# A Nanobody Against the E3 Ubiquitin Ligase RKP

Let's start with the surface our binder covers. It belongs to RKP, an E3 ubiquitin-protein ligase from Arabidopsis thaliana, and it is built from strands and neighboring loops, where aromatic and aliphatic side chains lie among polar and charged ones.

Here is the target sequence: KLHGDLDVSVSQREGISVVHHGVGPPIVGLEEFSICGDIRIVKPPLVLESLALFSSARANACIWKGKWMYEVALETSGIQQLGWATLACPFTDQKGVGDADDSYAFDGRRVSKWNKEAEPYGQSWVAGDVIGCCIDLNCDEIYFYRNGVSLGAAFTGIRKLGPGFGYYPAISLSQGERCELNFGAYPF

The binder is a nanobody of 123 residues, with binding loops CDR1, CDR2 and CDR3, and it starts as: QVQLQESGGGLVQAGGSLRLSCTTSGFSFVHYAFSWFRQAPGEEREFVGAISWSGGETDYADSVKGRFTISRDNAKNTFYLQMNSLKTEDTAVYYCAADRNLEYTSPSEYDVWGQGTQVTVSS

Co-folded model of the target and the binder:
Amino acid sequence: KLHGDLDVSVSQREGISVVHHGVGPPIVGLEEFSICGDIRIVKPPLVLESLALFSSARANACIWKGKWMYEVALETSGIQQLGWATLACPFTDQKGVGDADDSYAFDGRRVSKWNKEAEPYGQSWVAGDVIGCCIDLNCDEIYFYRNGVSLGAAFTGIRKLGPGFGYYPAISLSQGERCELNFGAYPF
Amino acid sequence: QVQLQESGGGLVQAGGSLRLSCTTSGFSFVHYAFSWFRQAPGEEREFVGAISWSGGETDYADSVKGRFTISRDNAKNTFYLQMNSLKTEDTAVYYCAADRNLEYTSPSEYDVWGQGTQVTVSS
């Protein structure tokens, strides 16, 4: 679930003060207009299924300071890339979360973490698993949980972006992959 | 658009060697498993060998084990089939194929195919 000091704010660049850890609506959802690929969305609960060979989406909220977590309940156990991306991170039919240097992902089918390149990390996943996707911008770390058990820090020294430009929850799904997202609207 | 292009085919005497290349474009290469298949005239397309997305696993058809080696070069977006101790039975059109979402299994599971390169092994 999403947990953190998320407040809605307006950028200082427009004559508005920004004093918060992130930007977004009180109830976080998907940014549907920026989906790459083809994702079927069922609400409630928020369930995503990729209908294209490869699809990517972001939440409609981000943070640039503090800690934040969301959870992904896996309905399928194939290739998914779960993590964090900036707004500017390019998503294409070939590239998703973790493929560019401003995005970071865990993939439990290939048991790897992704930031431009893959490195071994974590544990393999199965359908029914709940993956916690965590970012800590006080310590500049990204880490993941599987069913409540820490997999350890995946990334350290992550890039800092500043107020109004932060990291969004972001996922990529291979064809036919399904998952349920919990940005903190309900307990798991 | 993603594309695969085989090269390196030709005529070789039995017992000889040949190296095929499959150059890819438009792929996020590191995510893909790659395979070689072959098809002789009048035959069904048959699996030759495959290499995983990471390069850590390879698999080969029994008919080529010990003689053929698959490798990949992520820096060049290219993968290869080294064929040694060639036999006349190896004569076929060789195809490369790529798959993002599945491990290297039957031909019906591959997303993208090359156009093929002829290998002819003379006695």

Every structure and binding effect here, however plausible, is computed, and none is measured. Each variant makes one substitution in the parent, meaning the best design so far, and is compared with that parent.

## The middle of CDR3

We begin by changing the binder's glutamate 103 to aspartate. The glutamate forms a salt bridge with the target's Arg109. The binder bearing this substitution is predicted to perform like the parent, so we keep the glutamate. Asp103 has the same charge but a shorter reach, and makes no lasting contact with the target. That suggests the salt bridge contributes little.

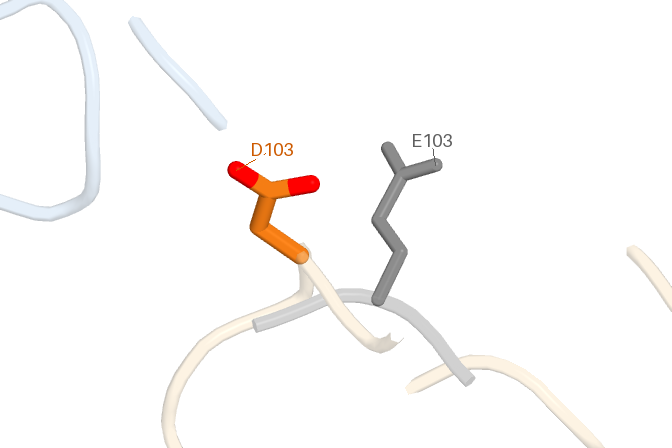
Glutamate 103 to aspartate, with the old binder laid onto the new pose, the old side chain gray and the new one orange; target residues, blue in the close-ups, are here too distant to be drawn. The close-ups each come from a single predicted structure, whose polar contacts are dashed; the text follows the consensus of the predictions, so the two can differ.

Nearby, we change asparagine 101 to serine. The asparagine makes a hydrogen bond to the target's Ser174. With serine in place, predicted binding is about the same as for the parent, which stays as it is. Ser101 only grazes the target's Ile79. The binder's His31 and Leu102 gain packing against the target's Arg110, while the Glu103 salt bridge disappears, so gains and losses may roughly cancel.

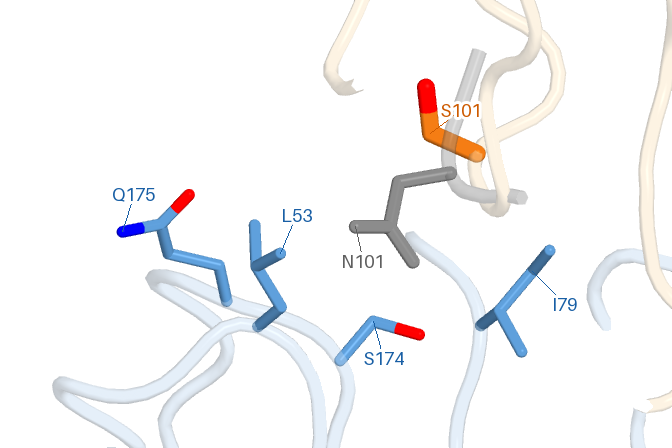
Asparagine 101 to serine, with the target's Leu53, Ile79, Ser174 and Gln175.

Now take asparagine 101 to glycine, starting from that same hydrogen bond to Ser174. Predicted binding rises, and this variant becomes the parent. Gly101 just brushes the target's Ile79 and Arg110, and the Glu103 salt bridge is lost again. But the binder's Arg100 gains a salt bridge with the target's Asp99, despite coming close to the positive Arg110. Glycine allows backbone shapes that asparagine and serine adopt less easily, and this may help its neighbor settle.

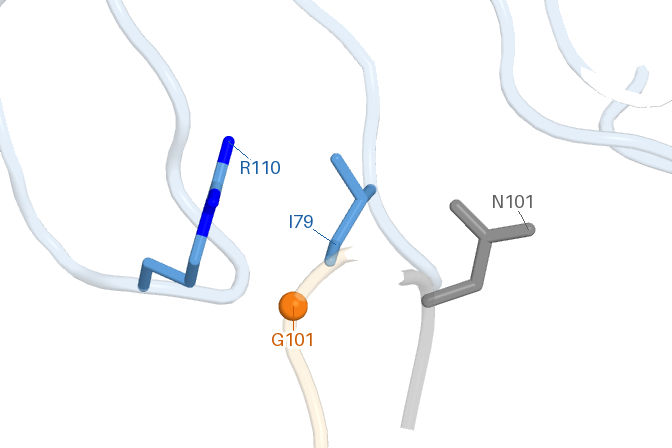
Asparagine 101 to glycine, with the old binder laid onto the new pose beside the target's Ile79 and Arg110.

## Facing the target's Trp114, Arg109 and Gln94

In CDR2, we change tryptophan 53 to isoleucine. The tryptophan lies against the target's Arg110, Trp114 and Ala118. This substitution severely compromises predicted affinity, and we keep Trp53. No reliable bound structure emerges, so we have no new contacts to read. Isoleucine is hydrophobic too, but a small branched side chain probably cannot cover what a broad, flat ring does.

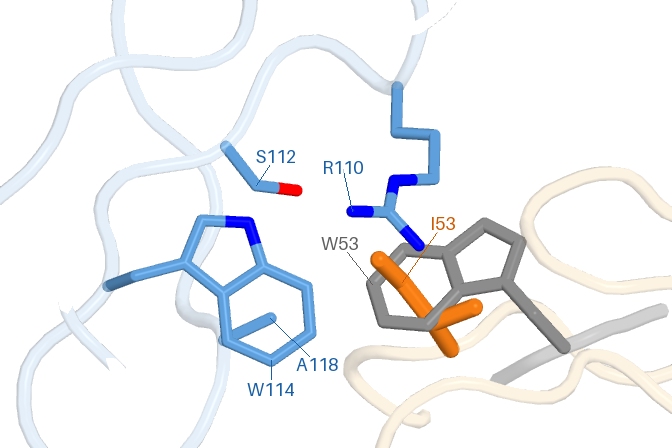
Tryptophan 53 to isoleucine, with the target's Arg110, Ser112, Trp114 and Ala118.

Back in CDR3, we change leucine 102 to histidine. In the parent, the leucine rests against the target's Arg109. The binder bearing histidine is predicted to underperform the parent, and we set it aside. His102 only skims Ile79 and Arg109 on the target, although the binder's Val2, Val30 and His31 gain some packing. A small polar ring seems a poor replacement for leucine's nonpolar surface.

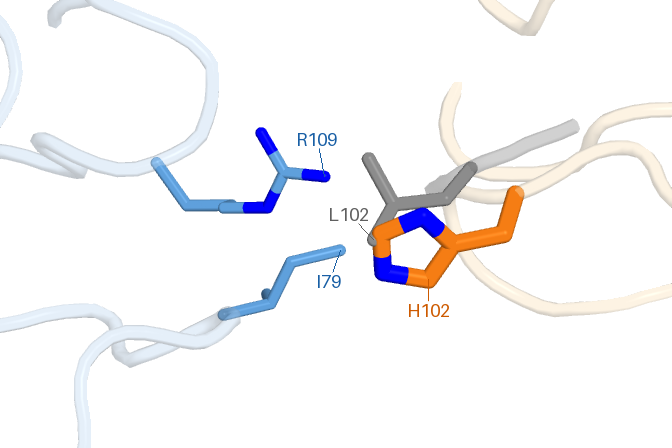
Leucine 102 to histidine, with the target's Ile79 and Arg109.

In CDR1, we change tyrosine 32 to histidine. The tyrosine both leans on the target's Gln94 and hydrogen-bonds to it. With histidine in place, modelled binding is far weaker than for the parent, so Tyr32 stays. The variant cannot be placed on the target with confidence. Presumably the shorter histidine cannot supply both the ring contact and a hydrogen bond at tyrosine's reach.

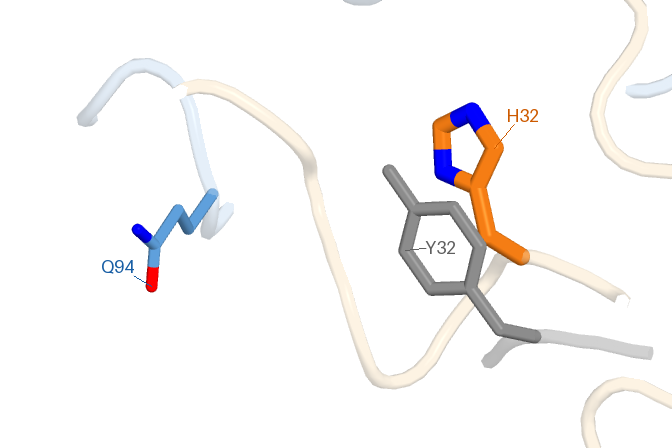
Tyrosine 32 to histidine, with the target's Gln94.

We return to the leucine resting on Arg109, and change leucine 102 to glutamine. Predicted binding drops slightly, and the parent stands. Gln102 hardly meets Arg109, and the binder's Arg100 loses both its hydrogen bond to the target's Gln81 and its salt bridge with Asp99. A flexible, polar side chain may support this stretch of the loop less well.

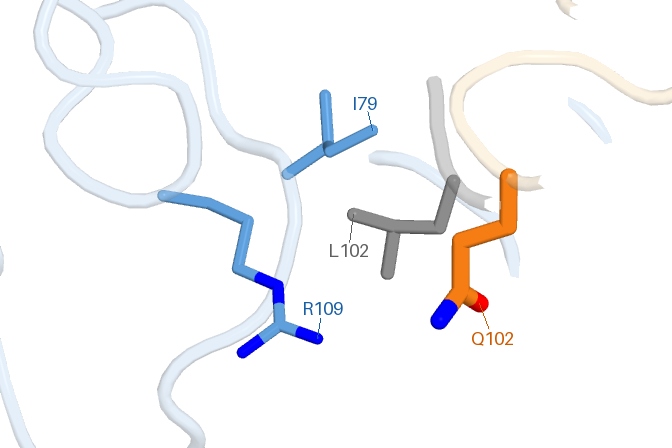
Leucine 102 to glutamine, with the target's Ile79 and Arg109.

At the same contact with Arg109, we change leucine 102 to tyrosine. This substitution slightly boosts predicted affinity, and we carry it forward. Tyr102 packs against both Ile79 and Arg109, and the binder's Val30 gains contact with the target's Trp114. That Val30 contact also appears with histidine and glutamine, so it hardly explains the gain. More likely, tyrosine's larger ring spans a surface the others reach only in part.

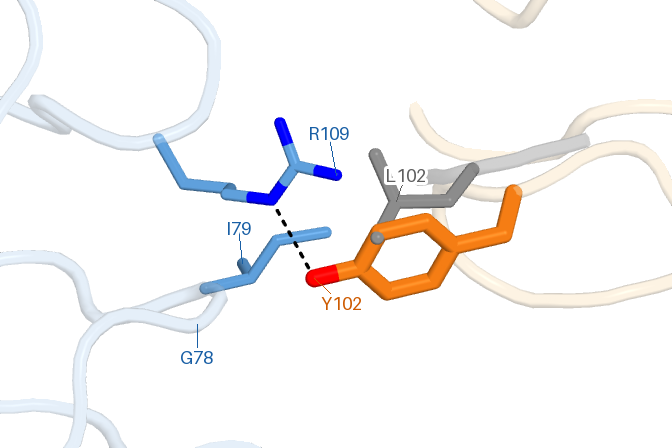
Leucine 102 to tyrosine, with the target's Gly78, Ile79 and Arg109.

## Around the target's Asp99

Next we change the binder's arginine 100 to lysine. On the target, the arginine lies against Phe54, hydrogen-bonds to the backbone of Gln94 and pairs with Asp99. The binder bearing lysine is predicted to underperform the parent by a wide margin, so Arg100 remains. There is no trustworthy pose to inspect. Since lysine keeps the charge, the likely loss is arginine's flat guanidinium group, which can pack and donate hydrogen bonds in several directions.

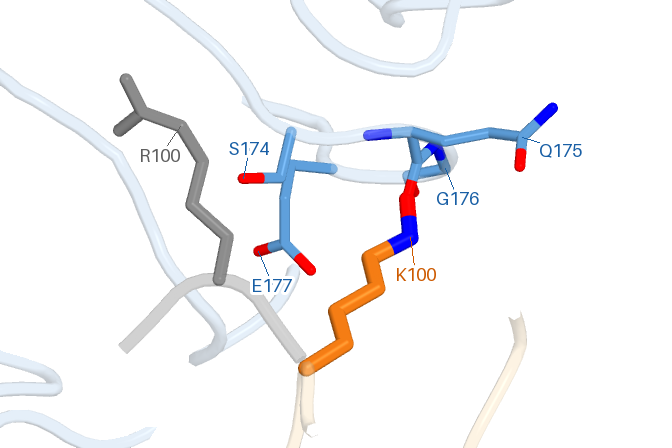
Arginine 100 to lysine, with the old binder laid onto the new pose beside the target's Ser174, Gln175, Gly176 and Glu177.

In CDR1, we change serine 28 to asparagine. The serine sits against the target's Gln94 and hydrogen-bonds to it through its own backbone. With asparagine in place, computed binding is weaker than for the parent, and we do not keep it. Asn28 retains those contacts and adds hydrogen bonds to the Gln94 backbone and to Asp99. Elsewhere, the binder's Asp111 gains contact with the target's Leu53, but Arg100 loses its salt bridge with Asp99 and Tyr102 loses its packing. Perhaps the asparagine competes for Asp99 and unsettles CDR3, costing more than the new bonds return.

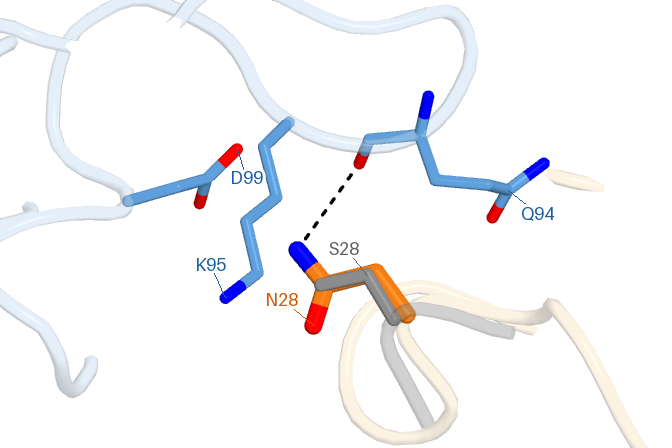
Serine 28 to asparagine, with the target's Gln94, Lys95 and Asp99.

Along the same loop, we change histidine 31 to asparagine. The histidine hydrogen-bonds to the target's Asp99 and Arg110 and packs against Asp99 and Trp114, while its backbone also bonds to Arg110. Predicted binding drops sharply, and His31 stays. No convincing complex is found. Asparagine can mimic some of histidine's hydrogen bonding, but it may be too small to reach these partners together.

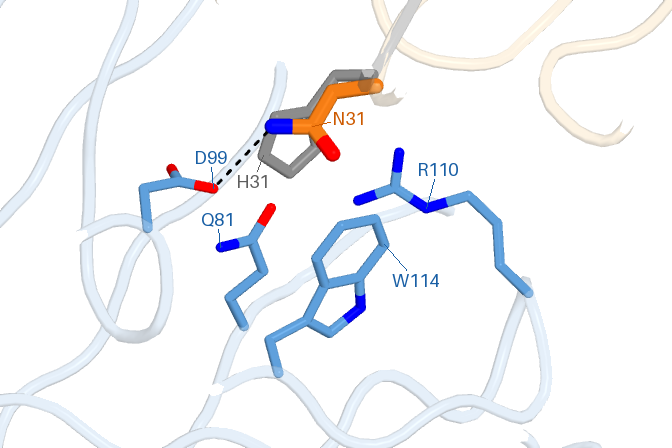
Histidine 31 to asparagine, with the target's Gln81, Asp99, Arg110 and Trp114.

What about histidine 31 to glutamine, a longer amide at that junction of Asp99, Arg110 and Trp114? This substitution greatly compromises predicted affinity, and again we keep the histidine. Here too the bound arrangement is uncertain. With neither amide serving, we can infer that the ring itself matters, offering a flat face along with fixed hydrogen-bonding geometry.

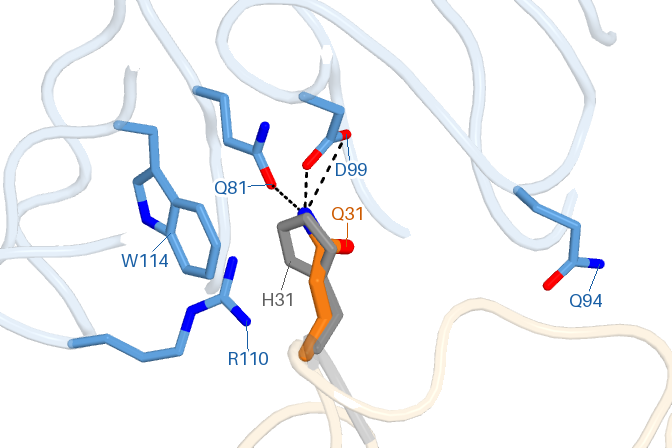
Histidine 31 to glutamine, with the target's Gln81, Gln94, Asp99, Arg110 and Trp114.

Now we change serine 28 to aspartate, again at the serine that touches Gln94. The binder bearing aspartate is predicted to outperform the parent slightly, and takes its place. Asp28 keeps the Gln94 contacts and adds packing and a salt bridge with the target's Lys95. Asparagine is nearly the same shape, so charge probably makes the difference. The target's negative Asp99 is also close, which may limit the benefit.

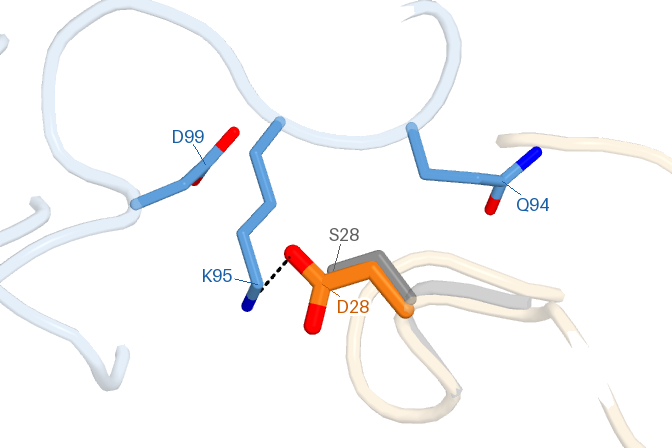
Serine 28 to aspartate, with the target's Gln94, Lys95 and Asp99.

## The base of CDR3

Here we change the binder's valine 112 to phenylalanine. The valine has no persistent contact with the target. With phenylalanine in place, predicted binding is stronger than for the parent, and we keep it. Phe112 lies against the target's Leu53, with no other change in contacts. The larger side chain apparently reaches a hydrophobic spot that valine cannot.

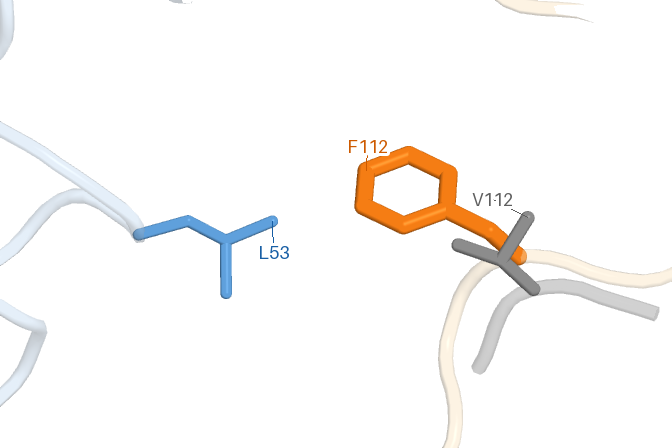
Valine 112 to phenylalanine, with the target's Leu53.

## The interface as a whole

That variant is the best of the series. It carries serine 28 to aspartate, asparagine 101 to glycine, leucine 102 to tyrosine and valine 112 to phenylalanine. It is predicted to bind far better than the starting design, and its interface is modelled with confidence.

Its sequence is: QVQLQESGGGLVQAGGSLRLSCTTSGFDFVHYAFSWFRQAPGEEREFVGAISWSGGETDYADSVKGRFTISRDNAKNTFYLQMNSLKTEDTAVYYCAADRGYEYTSPSEYDFWGQGTQVTVSS

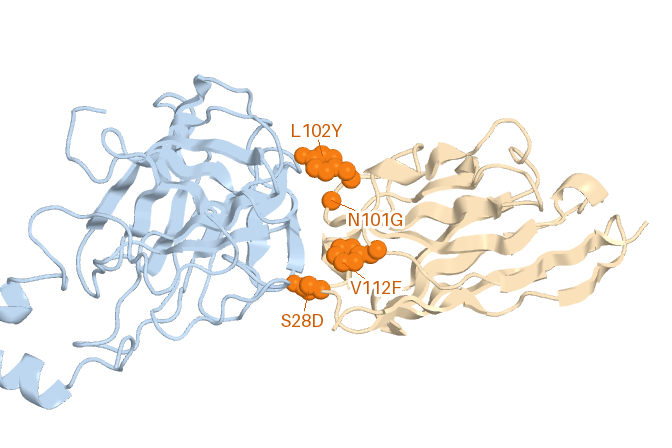
The whole final complex, with the target pale blue, the binder pale orange and the side chains that differ from the start as orange spheres.

So what does this target want? The predictions favor a binder built around His31, Tyr32, Trp53 and Arg100. That means a histidine ring where the target's Asp99, Arg110 and Trp114 meet, a tyrosine on Gln94, a broad aromatic over Arg110 and Trp114, and an arginine linking Phe54, Gln94 and Asp99.

Around that core, they favor glycine at binder position 101 and a large hydrophobic ring at 112. Smaller predicted gains come from tyrosine at 102 and a negative charge at 28, while the salt bridge from 103 appears dispensable. They argue against histidine or glutamine at 102, against asparagine at 28 despite its extra hydrogen bonds, and above all against smaller stand-ins in the core, even those that preserve charge, polarity or hydrophobic character.